Client: What surface of the target does this nanobody cover?

Consultant: The target is a DNA-binding NtrC family response regulator from Pseudomonadaceae, possibly just one domain of it. The nanobody covers a helix bearing hydrophobic and acidic side chains, together with a neighbouring loop and the start of another helix.

Client: Here is the target: MNQASSPLGSYRPLLLLVEDEPLLRELATEALEALVDLQVIAVSTADAALNYLEQNGARIDVLFTDVRMPGRLDGEALAQLVAQRWPHIPVILTSGDRLAVPRGAGRTRFMPKPWHIDDMANCVNEALGQSRVA

And the starting nanobody: QVQLAESGGGLVQPGGSLRLSCSASGGSSTLLYQGWYRQAPGKQRELVASIRVFRPGRTNYADSVKGRFTISRDNVEKRVYLEMNNLKPEDTAVYYCNAQDLSSEYWGQGTQVTVSS

What holds them together?

Consultant: Binder L32, Y33, F54 and L102 lie against a hydrophobic patch that includes target L27, A28, A31, L35, W115 and I117. Three CDR2 arginines, R52, R55 and R58, pair with target glutamates. Numbering is sequential along each chain, with no antibody scheme. All structures and outcomes here are computed, not measured, and come from comparing predicted interfaces. Each mutant is built on and judged against the baseline, the best design so far.

Client: What does L102->F do in CDR3?

Consultant: It makes a much poorer predicted binder. The leucine rests on target A28, W115 and I117, whereas the phenylalanine mutant has no reliable placement on the target. The starting arrangement may not accommodate a rigid ring there.

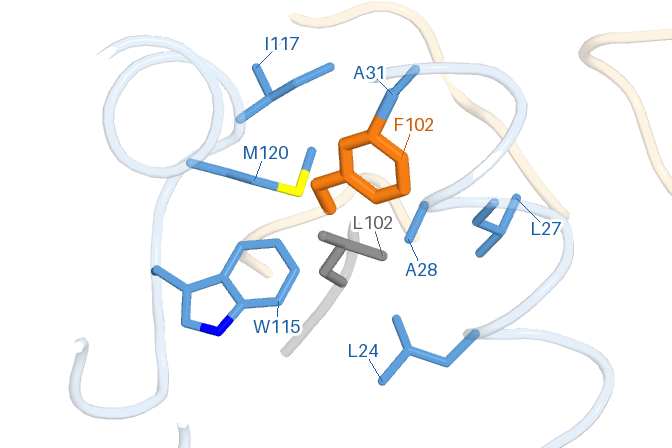
L102->F near target A28, W115 and I117, with the old side chain gray, the new one orange and target residues blue. The close-ups each come from a single predicted structure, whose polar contacts are dashed; the text counts only contacts that most of the models share.

Client: And T30->D/D101->T/L102->Y, across CDR1 and CDR3?

Consultant: This too is a much poorer predicted binder. Binder T30 touches target I117 and hydrogen-bonds to D118, binder L102 sits on the hydrophobic patch, and binder D101 has no consistent partner. The mutant's pose is too uncertain to divide the blame.

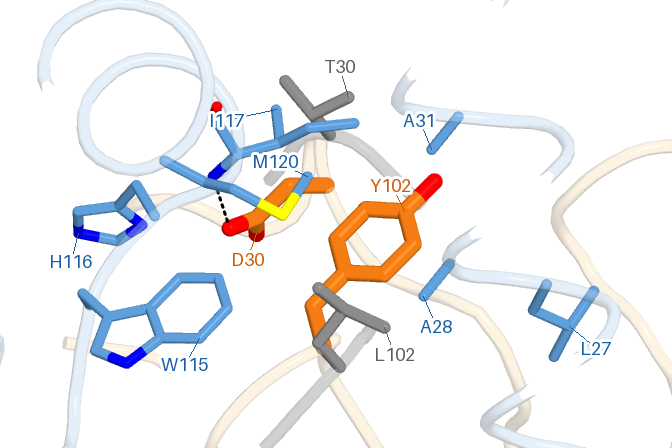
L102->Y and T30->D near target A28, W115, H116 and I117.

Client: What about R58->K in CDR2?

Consultant: Predicted binding is about the same, so the baseline stays. Lysine keeps both of the arginine's salt bridges, to target E26 and E30, suggesting that either long, positive side chain serves.

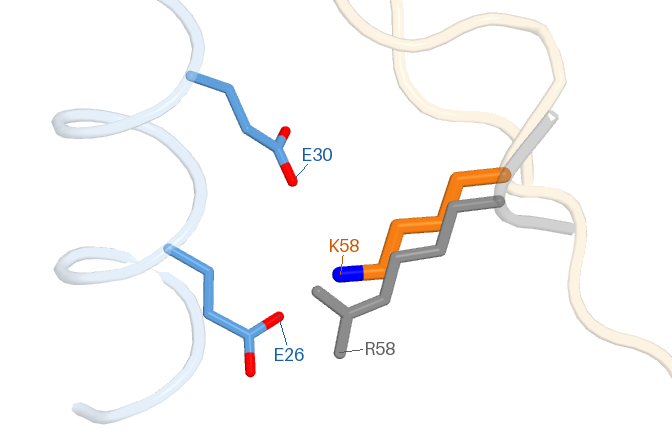
R58->K beside target E26 and E30.

Client: How does D101->T fare alone?

Consultant: The result is a far poorer predicted binder, with no dependable pose. Binder D101 makes no lasting contact with the target, so the contacts do not explain this. It might help shape CDR3. This edit alone could account for the earlier triple mutant's decline.

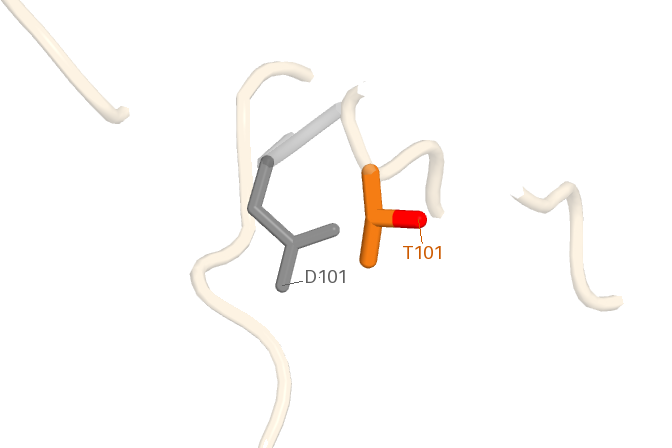
D101->T, with no target residue close enough to draw.

Client: Suppose we take T30->D/R55->K.

Consultant: That gives a much poorer predicted binder. In the baseline, binder T30 hydrogen-bonds to target D118, while binder R55 lies against target E30 and forms a salt bridge with E33. The mutant cannot be placed reliably, and this pair does not separate the two effects.

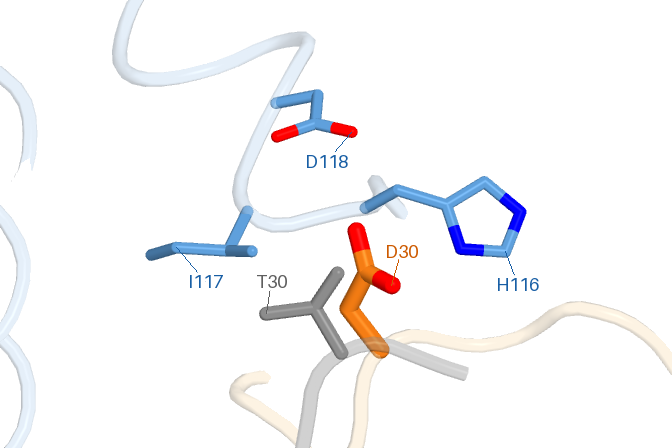
T30->D near target H116, I117 and D118.

Client: What happens with R55->Q/D101->S/S103->Q?

Consultant: It is a poorer predicted binder, again with uncertain placement. Glutamine lacks the charge that binder R55 offers target E33, the CDR3 aspartate is gone, and a longer side chain replaces binder S103 against target P114. Any of these could contribute.

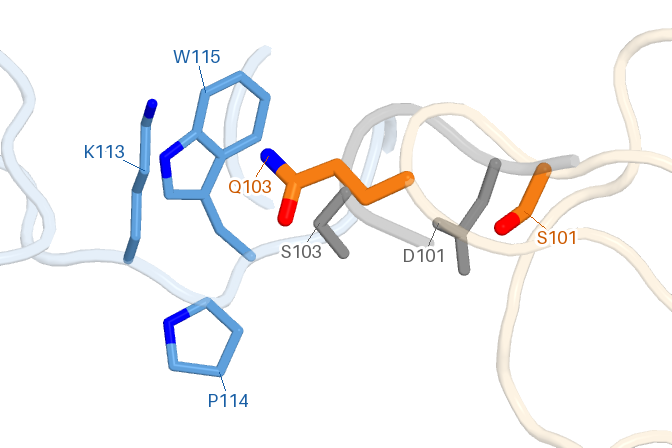
S103->Q and D101->S, with target K113, P114 and W115.

Client: And L32->I/R55->L/L102->V, one edit in each CDR?

Consultant: A far poorer predicted binder emerges, without a trustworthy pose. Binder L32 normally touches target L27 and I117, and binder L102 reaches A28, W115 and I117. Both become beta-branched, while leucine at binder position 55 cannot form a salt bridge. No single cause stands out.

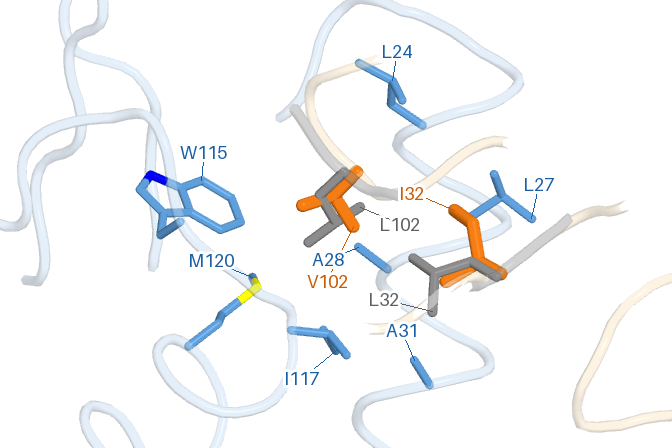
L102->V and L32->I overlaid on the baseline pose, near target L27, A28, W115 and I117.

Client: What does R55->K do by itself?

Consultant: Even alone, it yields a much poorer predicted binder. The charge is kept, yet no convincing pose forms. The starting interface may depend on arginine's longer reach and broader head to engage target E30 and E33. T30->D is therefore not needed to explain the earlier pair's result.

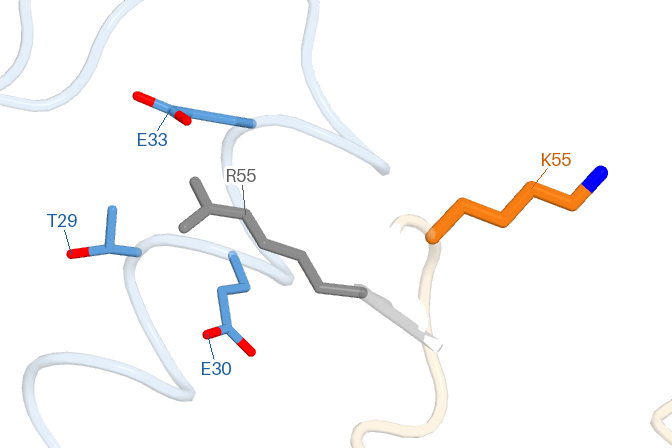
R55->K overlaid on the baseline pose, near target T29, E30 and E33.

Client: How about R55->K/Q100->R?

Consultant: This is a better predicted binder and becomes the baseline. In CDR3, Q100 only grazes target L23 and L27, but R100 forms a salt bridge with target E21 and lies against L23. Binder K55 still touches target E30, without the bridge to E33. Elsewhere, binder L102 gains target M120, binder T30 loses its bond to D118, and binder L32 leaves I117.

Since R55->K alone does badly, the gain points to Q100->R. Arginine plausibly suits this spot because its stem can cover a leucine while its tip reaches a glutamate.

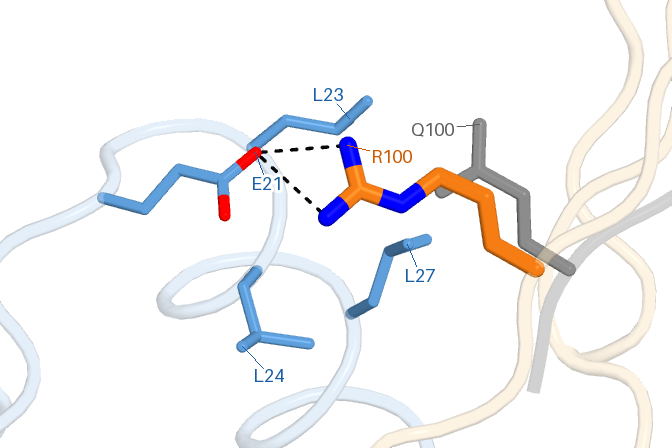
Q100->R near target E21, L23, L24 and L27.

Client: And T30->D on that baseline?

Consultant: It makes a better predicted binder and is carried forward. The CDR1 threonine now only brushes target H116 and I117. Aspartate rests against H116 and hydrogen-bonds to both that residue and the backbone of I117, while binder F54 also gains contact with I117. A carboxylate probably fits because the start of a helix exposes backbone NH groups in need of acceptors.

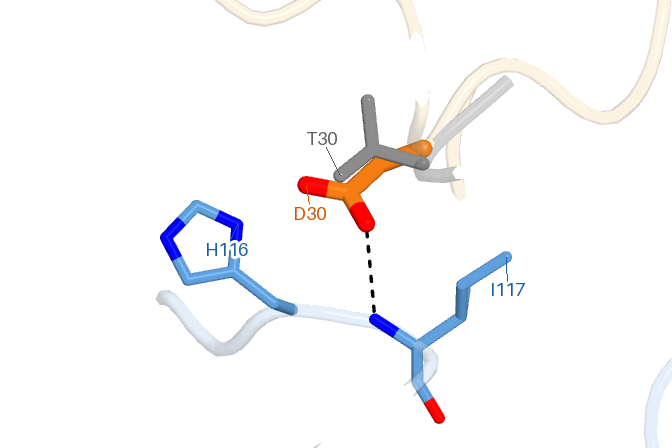
T30->D beside target H116 and I117.

Client: What comes of S28->T/R52->H/L102->Y?

Consultant: The mutant is a much poorer predicted binder. Binder S28, in CDR1, has no regular partner. Binder R52 bridges target E26 and E30 and touches L27, and binder L102 contacts target L27, A28 and W115. Two contact points change together, but without a reliable pose the cause remains open.

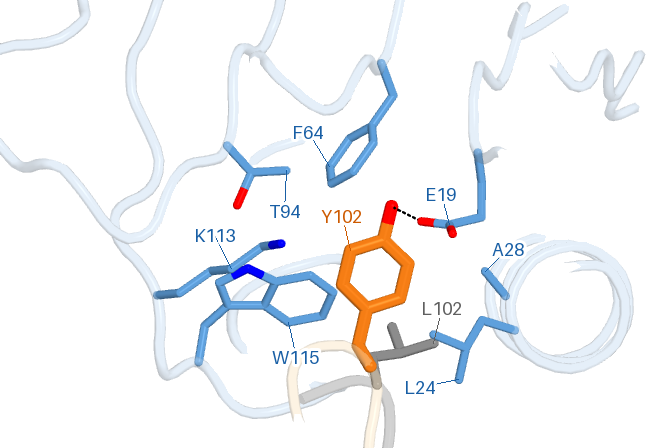
L102->Y near target E19, A28, K113 and W115.

Client: And D30->G/R52->Y?

Consultant: It is a far poorer predicted binder, although it can still be placed. Glycine gives up the aspartate's hydrogen bonds and hardly reaches target H116 and I117. Binder Y52 lies against target E26, L27 and E30, but offers one hydrogen bond to E26 in place of the arginine's salt bridges. Losing the CDR1 anchor is a plausible cause, though the tyrosine may share responsibility.

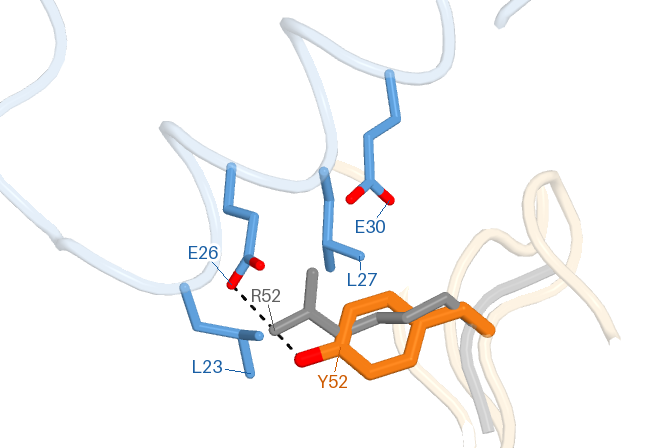
R52->Y near target L23, E26, L27 and E30.

Client: What about Q34->N/R52->H/L102->Y?

Consultant: This combination is a better predicted binder, and all three edits enter the baseline. Binder H52 trades the salt bridges for a hydrogen bond to target E30, and rests on L27 and E30. Binder Y102 keeps the leucine's contacts with target A28 and W115, loses L27, adds K113 and hydrogen-bonds to E19. Tyrosine seems suited to a hydrophobic site with a carboxylate within reach of its hydroxyl.

Yet the same two edits do badly with S28->T in place of Q34->N. Neither glutamine nor asparagine at binder position 34, in CDR1, contacts the target steadily, so the contacts leave that difference unexplained. An indirect effect on the loops is possible, but no edit earns sole credit.

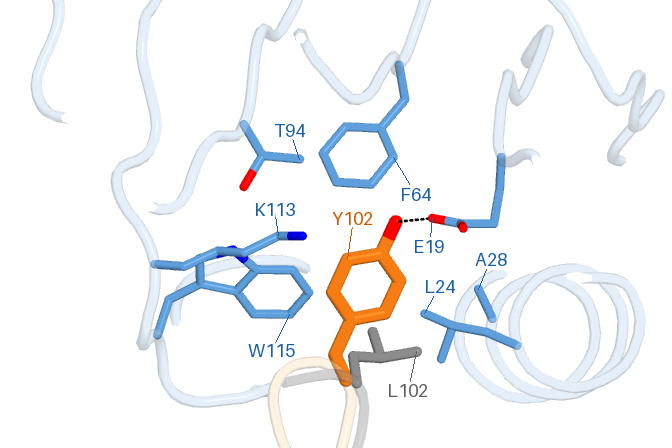
L102->Y with target E19, L24, A28, K113 and W115.

Client: How does S28->T/R58->K compare?

Consultant: It is a comparable predicted binder, and neither edit is kept. Binder S28 skims target H116, while threonine makes no steady contact. Binder K58 retains the salt bridge to target E26 but drops the one to E30. Keeping one charge pair may be enough here.

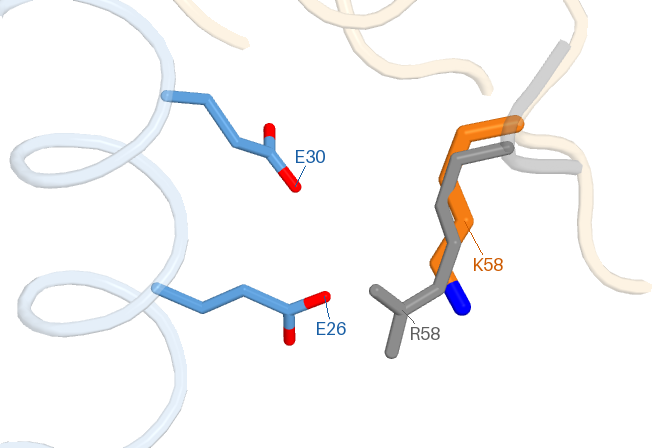
R58->K near target E26 and E30.

Client: And S28->A/L32->W/R58->Q?

Consultant: That is a poorer predicted binder. Binder L32 touches just target L27, whereas tryptophan spreads over L27, A28, A31, W115, I117 and M120, and binder Y102 now also rests on target E19. Binder A28 grazes target H116 as the serine does. Binder Q58, however, loses both salt bridges. The missing charge may outweigh the added packing, or the tryptophan may crowd the site. Either way, more contact does not guarantee a better prediction.

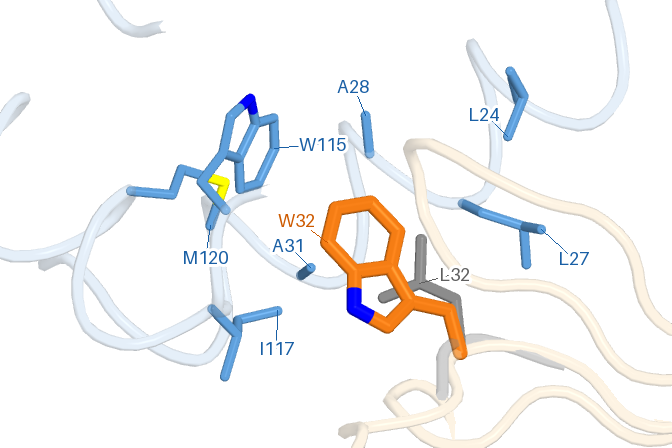
L32->W among target L27, A28, A31, W115, I117 and M120.

Client: What does L32->I do alone?

Consultant: Predicted binding is essentially unchanged, and the baseline keeps its leucine. Both side chains lie against target L27, so this CDR1 position appears to accept either medium-sized aliphatic residue.

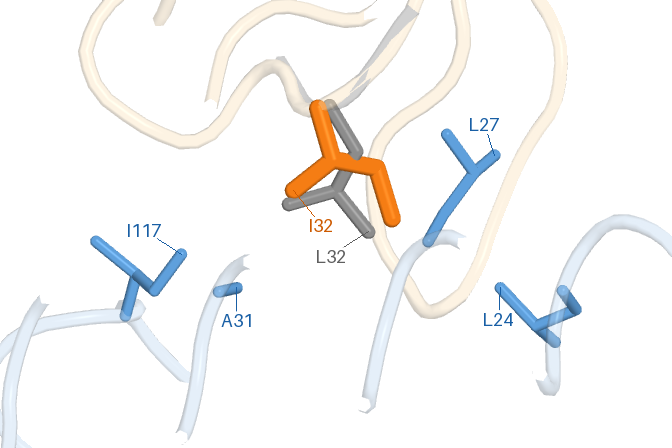
L32->I near target L24, L27, A31 and I117.

Client: And D30->P/Y102->F/S103->I?

Consultant: This one is a poorer predicted binder. Binder P30 still touches target I117 but loses the hydrogen bonds to its backbone and to H116. Binder F102 keeps target A28 and W115 and gains L24, I117 and M120, while losing K113 and the bond to E19. Binder I103 lies on target P114 and W115, where serine only skims K113 and P114, and binder S29 gains target H116. The extra packing apparently cannot replace the hydrogen bonds, though the three edits are not separated.

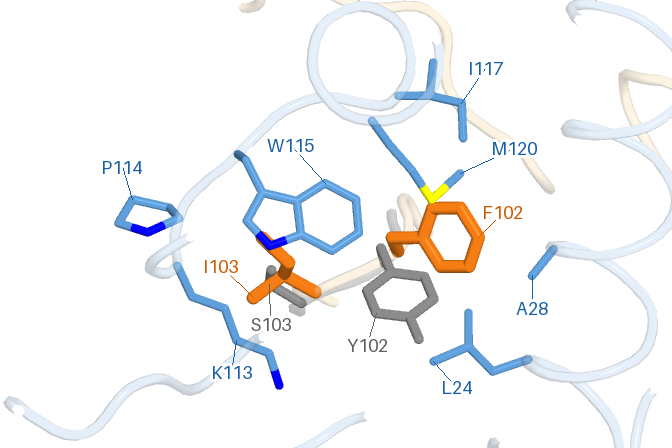
Y102->F and S103->I near target A28, K113, P114, W115 and I117.

Client: Which design is best overall?

Consultant: The one carrying T30->D/Q34->N/R52->H/R55->K/Q100->R/L102->Y. It is a far better predicted binder than the start, with a confidently modelled interface.

Its sequence is: QVQLAESGGGLVQPGGSLRLSCSASGGSSDLLYNGWYRQAPGKQRELVASIHVFKPGRTNYADSVKGRFTISRDNVEKRVYLEMNNLKPEDTAVYYCNARDYSSEYWGQGTQVTVSS

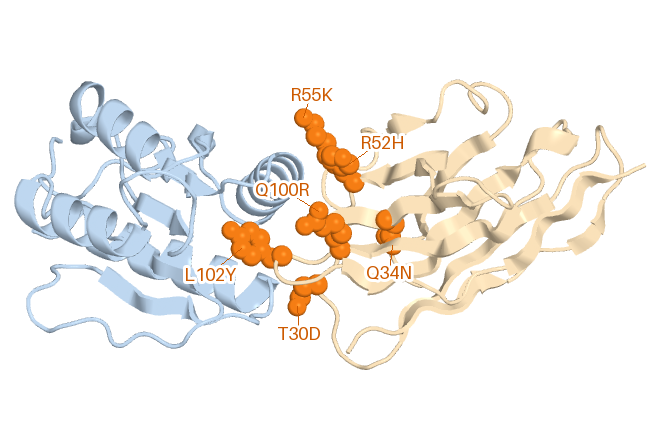
The final complex, with the target pale blue, the binder pale orange and side chains that differ from the start as orange spheres.

Client: So what does this target want from a binder?

Consultant: The predictions favor a hydrophobic centre surrounded by well-placed polar partners. In the centre, binder position 32 takes leucine or isoleucine against target L27, binder Y33 covers target L23 and L27, and binder F54 covers target E30, A31, A34, L35 and I117. Those two aromatics are never varied, so their support comes from contacts alone.

Around them, the predictions favor aspartate at binder position 30 for target H116 and the I117 backbone, arginine at binder 100 for target E21, and arginine or lysine at binder 58 for target E26. Binder Y102, reaching target E19, and binder H52, bonding to target E30, are favored as a set with binder N34. Binder K55 is tolerated alongside R100, but not as a lone edit.

They argue against neutralizing binder position 58 or trading the hydrogen bonds at 30 and 102 for more packing, although that evidence comes from combined edits. They also favor keeping binder D101, whose replacement is costly in the starting design despite its lack of steady target contact.